# Side-chain changes in a nanobody against TusD

Binding an exposed hydrophobic patch beside a β-strand poses two chemical problems: nonpolar side chains must be covered without crowding, and backbone groups removed from water need new hydrogen-bond partners. The site examined here, on the sulfurtransferase complex subunit TusD from a Gammaproteobacteria bacterium, presented both. All structures and changes in binding were computed, and none was measured.

Target sequence: MTTFVCINNLSDFSNDLESPKIFVKERLSGEKISGLFFYSNAVNEFLNEARLTEWLEYSLSEEIPVYACRNSLIKRNISEKINPLINVVGLGQLIEGVLNNNKTIVIGSL

Starting nanobody sequence: QVQLQESGGGLVQTGGSLRLSCKASGRTSSSFAMAWSRQAPGKQREFVASIFWEEGTTYYSGSVKGRFTVSRDNAKETVYLQMNDLKPEDSAVYYCAALFVEPSDPGYEIETYWGRGTQVTVSS

Predicted starting complex, target first:
Amino acid sequence: MTTFVCINNLSDFSNDLESPKIFVKERLSGEKISGLFFYSNAVNEFLNEARLTEWLEYSLSEEIPVYACRNSLIKRNISEKINPLINVVGLGQLIEGVLNNNKTIVIGSL
Amino acid sequence: QVQLQESGGGLVQTGGSLRLSCKASGRTSSSFAMAWSRQAPGKQREFVASIFWEEGTTYYSGSVKGRFTVSRDNAKETVYLQMNDLKPEDSAVYYCAALFVEPSDPGYEIETYWGRGTQVTVSS
Repeated sequence: MTTFVCINNLSDFSNDLESPKIFVKERLSGEKISGLFFYSNAVNEFLNEARLTEWLEYSLSEEIPVYACRNSLIKRNISEKINPLINVVGLGQLIEGVLNNNKTIVIGSL
Repeated sequence: QVQLQESGGGLVQTGGSLRLSCKASGRTSSSFAMAWSRQAPGKQREFVASIFWEEGTTYYSGSVKGRFTVSRDNAKETVYLQMNDLKPEDSAVYYCAALFVEPSDPGYEIETYWGRGTQVTVSS
């Protein structure tokens, strides 16, 4: 059973001083994660080099791809080339992820 | 409770066209997107096309881009898939899906409701 994870905002979790790896361990434990899709305000995580490094180290160690919404990056003036390990895609990839997985979790606000 | 009913499938010659319809009933106004997927015998279900309700933005798989067009009629609660220049490899059961966001813990889940499917067969 695979779970696709879409992340649009992490501000509610920043007050707990959680690292990305600890966040996944504590909040998404027990899920077999197939991908992490960052969109909306969550793409701001990529501007903090330490946090980006932690996300990418988690991604590599677990073999979980990291995606970022192109339009979310553009609206926030963030380079699509910020890191070659980030798969910059459109919202079609979000829909494809939803339809190709058993479960999809959205972290953030709507 | 959302019910989805596909129609418009059938037998068609290579190079021909078909138009599929997906009529939604129930709570469709809270859906953020509708999509088409297909499954051929012995293969995994694959994404075909999607449309977002708010702006009507569409997305297509590479295998159908340029040949298929997804569209909507909000007044009739219906989504269409126009399939042109059909090929034998397009033969499959085509499914409509409606996507909803529901509260969950620690956040939200996306729930997908599927129709029963409609068969498309493309003959050589």

Numbering ran sequentially along each chain rather than by an antibody scheme. In the starting model, binder Phe47, Ser50, Phe52, Tyr59, Leu99 and Trp114 covered the target helix spanning Leu91 to Leu99. In the binder's CDR3 loop, Tyr108 and Ile110 formed backbone hydrogen bonds with target strand residues Val106 and Thr104, respectively. Each trial was built on, and compared with, the best design so far, termed the working design.

## Trial 1: V101I

Variant V101I showed essentially no change in predicted affinity. Both valine and isoleucine at this CDR3 position rested against target Leu110, so the extra carbon found no new partner. The mutation was not kept.

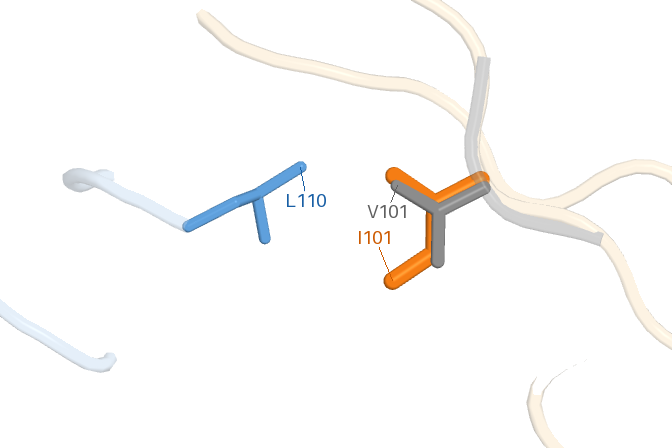
V101I beside target Leu110, with the old side chain in gray, the new in orange and the target in blue. Each close-up shows one of several predicted models, with close polar atoms joined by dashes; some don't hold up in repeat predictions, and the text doesn't count them.

## Trial 2: A33H/Y108D/T112V

A33H/Y108D/T112V lowered predicted affinity and was discarded. Binder Tyr108 had covered target Val106, Ser109 and Leu110, whereas aspartate only grazed Val106 and lost the backbone hydrogen bond. Binder His33 and Val112 firmed up contacts with target Ile95 and Leu99, respectively, but the pose shifted and binder Val101 left target Leu110. A carboxylate facing a largely nonpolar surface was a plausible cause, although it was not tested alone.

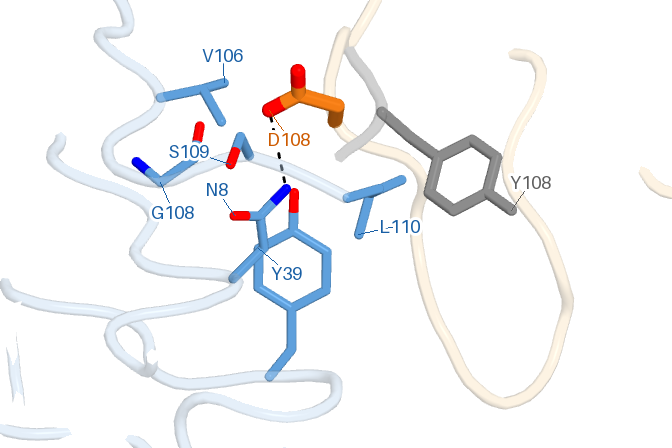
Y108D near target Val106, Ser109 and Leu110, with the old binder superimposed on the new pose.

## Trial 3: Y59L/P106E

Carrying Y59L/P106E, the binder was predicted to bind far less readily, and neither mutation was kept. In CDR2, Tyr59 had spanned target Leu91 and Gly92, but leucine reached only Leu91. A flat ring may lie better against the helix where glycine leaves room. Binder position 106 remained marginal, brushing target Arg27. Elsewhere, binder Leu99 lost target Ile95, and binder Glu109 lost its salt bridge to target Lys103.

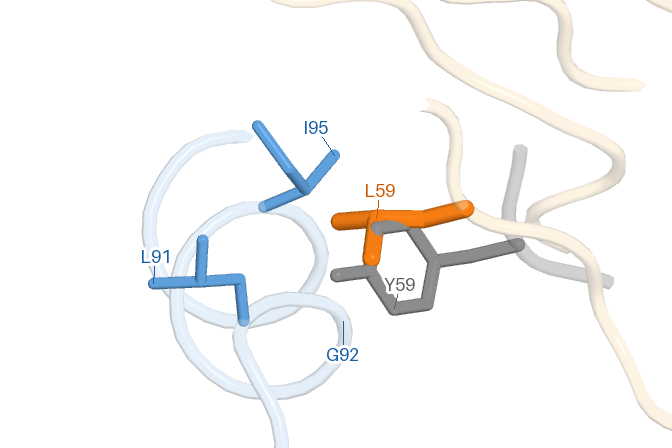
Y59L with target Leu91, Gly92 and Ile95.

## Trial 4: F52V/Y108W/E109Q

The F52V/Y108W/E109Q variant was computed to bind much more weakly than the working design and was dropped. Binder Phe52 had covered target Leu91 and Ile95, while the shorter valine scarcely reached Ile95. Binder Trp108 retained target Leu110 but not the hydrogen bond to Val106, and binder Gln109 gave up target Lys103. New packing of binder Ala33 on target Ile95 apparently did not offset these losses on both helix and strand.

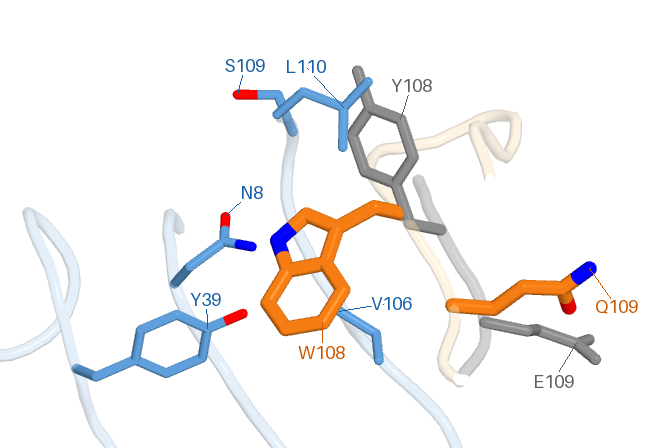
Y108W/E109Q near target Val106, Ser109 and Leu110, with the old binder overlaid on the new pose.

## Trial 5: G107V

Once G107V was introduced, the nanobody became a tighter binder in the model. Glycine at this CDR3 position had only skimmed target Val106, whereas valine packed against target Arg27 and Ile105. The gain probably came from burying more nonpolar surface, and valine's preference for an extended backbone may also have helped beside the target strand. This variant became the working design.

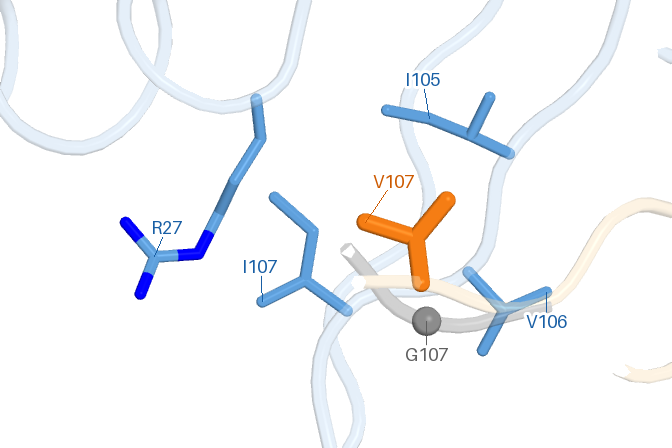
G107V among target Arg27, Ile105, Val106 and Ile107.

## Trial 6: V101I/S104R

Variant V101I/S104R gave a gain in predicted affinity, and both mutations were carried forward. Binder Ile101 lay against target Leu110 as valine had, and neither serine nor arginine at binder position 104 contacted the target consistently. V101I alone had been neutral before G107V was adopted, which hinted at a role for S104R or for the combination. The contacts did not explain the gain.

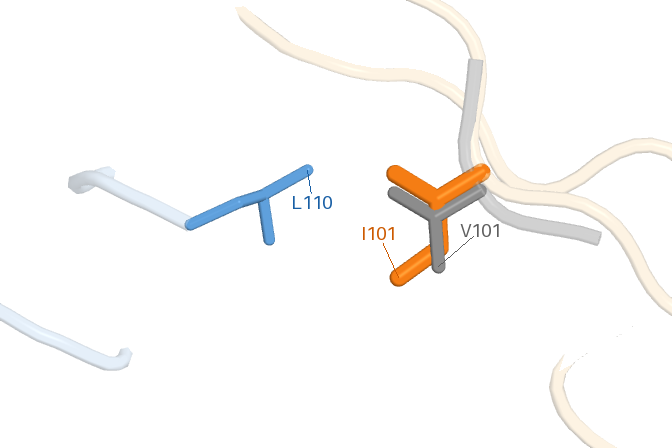
V101I next to target Leu110.

## Trial 7: E109I

E109I left predicted affinity about the same and was not retained. Binder Glu109 had packed and formed a salt bridge with target Lys103, while isoleucine made only glancing contact with target Thr104. Binder Val107 also lost target Arg27. The salt bridge therefore seemed to contribute little, as is common when water competes for surface charges.

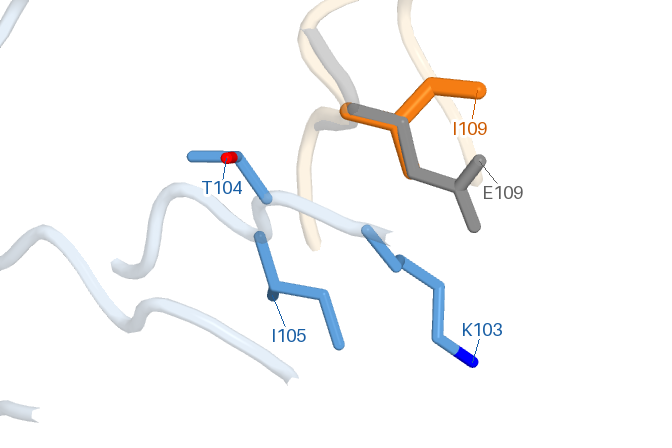
E109I with target Lys103, Thr104 and Ile105.

## Trial 8: I110D

With I110D, the binder was expected to bind far less readily, so isoleucine stayed. Binder Ile110 had bridged helix and strand by packing against target Val98, Thr104 and Val106. Aspartate kept its contact and backbone hydrogen bond with Thr104 but lost both valines. Binder Ile101 and Val107 also lost their packing, although new contacts appeared elsewhere. This single mutation suggested that backbone pairing was not enough, and that a charge was costly among these nonpolar groups.

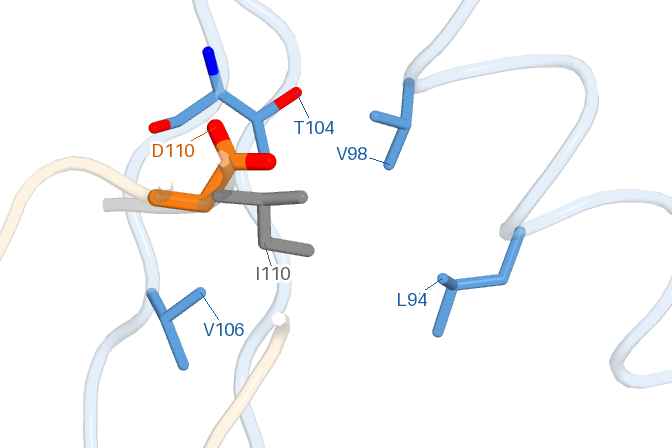
I110D amid target Leu94, Val98, Thr104 and Val106.

## Trial 9: S50K/I110T

On evaluation, S50K/I110T was predicted to bind much more weakly than the working design and was set aside. Binder Ser50 had sat against target Ile95, and binder Ile110 against target Val98, Thr104 and Val106. The variant could not be placed reliably, so its contacts were unknown. Either a long, charged lysine by the helix or a smaller, more polar threonine by the strand could have been responsible.

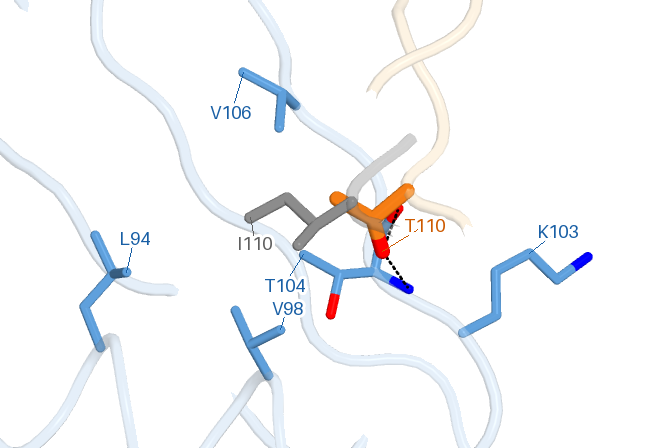
I110T with target Leu94, Val98, Thr104 and Val106.

## Trial 10: P106G/V107A/I110D

Introducing P106G/V107A/I110D made the nanobody a far weaker predicted binder, and the working design stood. Binder Ala107 lacked valine's packing on target Arg27 and Ile105, and binder Asp110 held target Thor104 and Val106 but lost Val98. Binder Ile101 and Tyr108 both left target Leu110. New contacts, including a backbone hydrogen bond from binder Gly106 to target Gly108, did not compensate. Since I110D had been very damaging alone, the effects of the other two remained unclear.

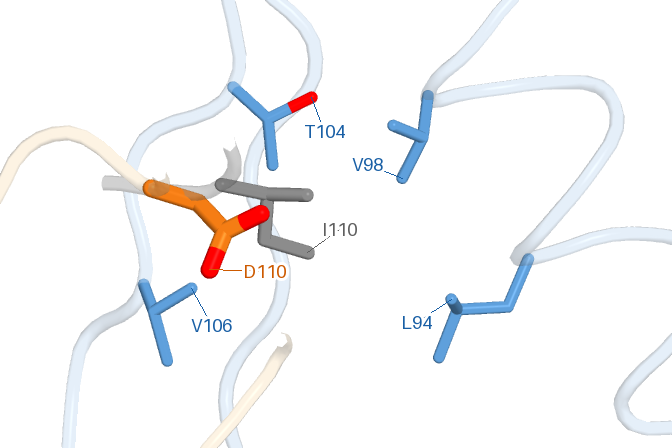
I110D facing target Leu94, Val98, Thr104 and Val106.

## Trial 11: S50R/A97P/L99Y

Variant S50R/A97P/L99Y showed a large loss in computed affinity and was not kept. Binder Arg50 still contacted target Ile95, and binder Pro97 packed on target Leu99, which alanine had hardly reached. Binder Tyr99 kept target Val98 but exchanged Ile95 for Leu99. Despite new hydrogen bonds elsewhere, binder Phe52 lost both target Leu91 and Ile95, suggesting that the added bulk disturbed the fit over the helix. Proline may also have strained the binder's backbone.

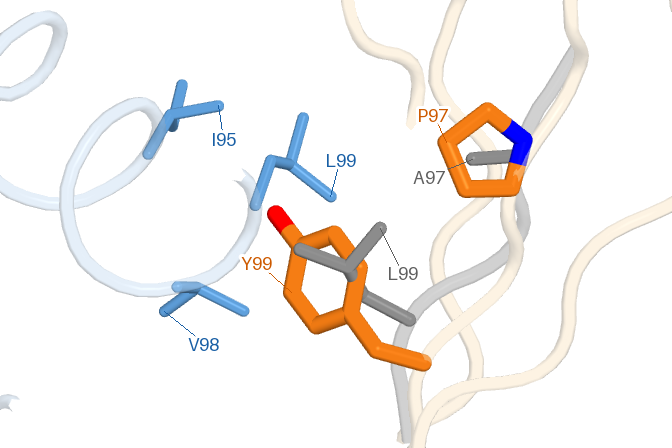
A97P/L99Y beside target Ile95, Val98 and Leu99.

## Trial 12: F52Y/W53L/Y108L

F52Y/W53L/Y108L raised predicted affinity, and all three mutations entered the working design. Binder Tyr52 preserved the ring's packing on target Leu91 and Ile95 and added a hydrogen bond to the Leu91 backbone. Binder Leu108 kept the backbone bond to target Val106 and packed against Val106, Ser109 and Leu110, whereas tyrosine had by then covered only Leu110. Binder position 53 made no stable contact before or after, and binder Ala33 settled onto target Ile95. The added hydroxyl and the better-fitting leucine were both plausible contributors, but neither was isolated.

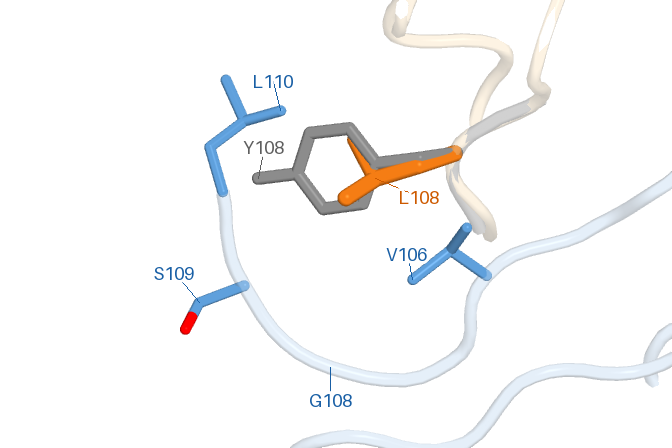
Y108L with target Val106, Gly108, Ser109 and Leu110.

## Trial 13: S50L/V107L

Bearing S50L/V107L, the binder was modelled to bind far less readily, and the pair was discarded. Binder Leu107 kept target Ile105 and traded Arg27 for Phe13 and Ile107. Binder Leu50, although more hydrophobic than serine, made less contact with target Ile95. Other contacts formed on the helix, but binder Tyr52 lost its hydrogen bond and packing with target Leu91. Crowding at position 50 was one possible explanation.

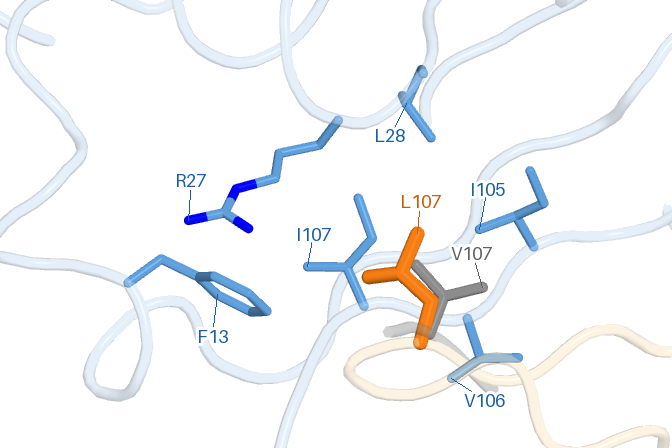
V107L among target Phe13, Arg27, Ile105 and Ile107.

## Trial 14: A35F/Y59L

The A35F/Y59L variant was predicted to bind much more weakly than the working design and was dropped. Binder Tyr59 had covered target Gly90, Leu91 and Gly92, while leucine merely brushed Gly92. Binder Phe35 turned alanine's faint contact with target Leu99 into packing, but binder Ala33 and Ser50 lost target Ile95, and binder Phe47 lost target Glu96. Removing one ring and inserting another may have unsettled the surface facing the helix.

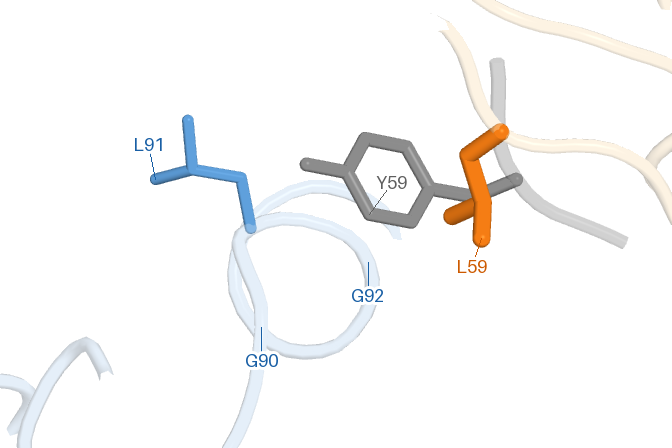
Y59L beside target Gly90, Leu91 and Gly92.

## Trial 15: S50R/Y59F

Once S50R/Y59F was introduced, the nanobody became a far weaker binder by computation, and neither mutation was retained. No reliable pose emerged to show what became of the contacts of binder position 50 with target Ile95, or of position 59 with target Gly90 to Gly92. Arginine's size and charge made it the likelier cause, but a role for the missing tyrosine hydroxyl could not be excluded.

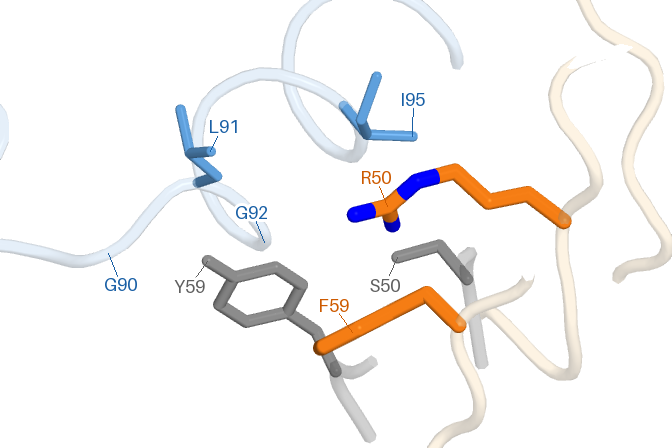
S50R/Y59F with target Gly90, Leu91, Gly92 and Ile95.

## Trial 16: Y59L/A97G/L108F

Variant Y59L/A97G/L108F gave a large loss in predicted affinity and was not adopted. Binder Phe108 reproduced leucine's contacts, while binder Leu59 kept target Leu91 but lost both flanking glycines. Binder Gly97 gave up a faint contact with target Leu99. Target Ile95 gained binder Phe47 but lost binder Ala33, Ser50 and Tyr52, which pointed to disruption at the helix rather than the strand.

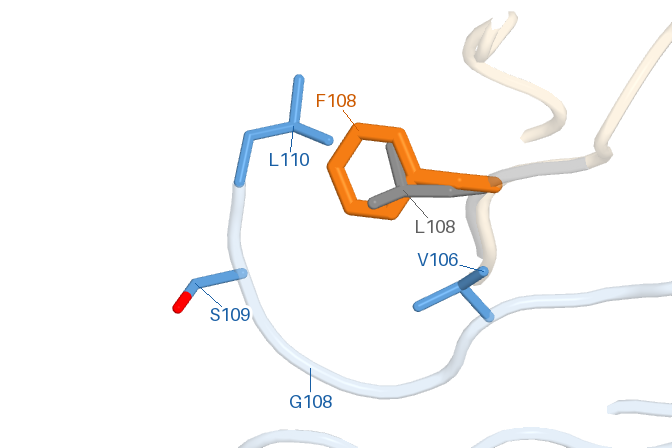
L108F near target Val106, Gly108, Ser109 and Leu110.

## The resulting design

The best design overall carried F52Y/W53L/V101I/S104R/G107V/Y108L. It was predicted to bind far better than the starting nanobody, and its interface was modelled with confidence.

Final sequence: QVQLQESGGGLVQTGGSLRLSCKASGRTSSSFAMAWSRQAPGKQREFVASIYLEEGTTYYSGSVKGRFTVSRDNAKETVYLQMNDLKPEDSAVYYCAALFIEPRDPVLEIETYWGRGTQVTVSS

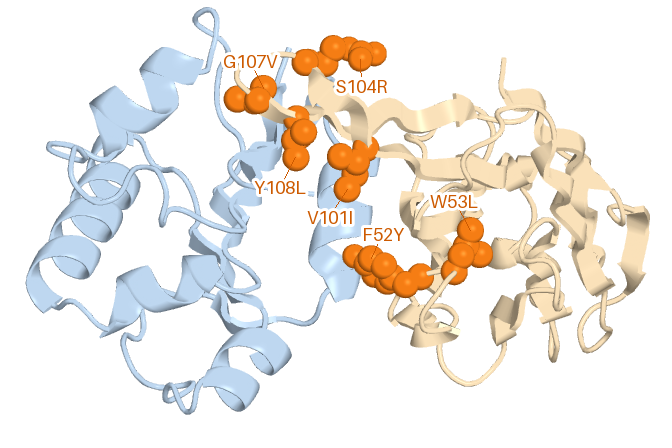
The final complex, with the target in pale blue, the binder in pale orange and the side chains that differ from the start as orange spheres.

## What the predictions favored

Along the target strand, the predictions favored backbone pairing through binder positions 108 and 110, supported by nonpolar side chains. The clearest evidence, from single mutations, was for binder Val107 against target Arg27 and Ile105, and for binder Ile110 between target Val98 and Val106. Leucine suited binder position 108 within a combination, whereas the salt bridge from Glu109 appeared dispensable.

Over the target helix, they favored aromatic rings at binder positions 52 and 59, with Tyr52 also bonding to the target backbone, and a small serine at binder position 50 beside target Ile95. Binder Phe47, Leu99 and Trp114 completed this surface.

The predictions disfavored aspartate at binder position 110 most directly. On evidence from combined mutations only, they also disfavored aspartate at 108, bulky or charged side chains at 50, and removal of the ring at 52 or 59. New contacts generally brought no predicted benefit when they came at the expense of established packing.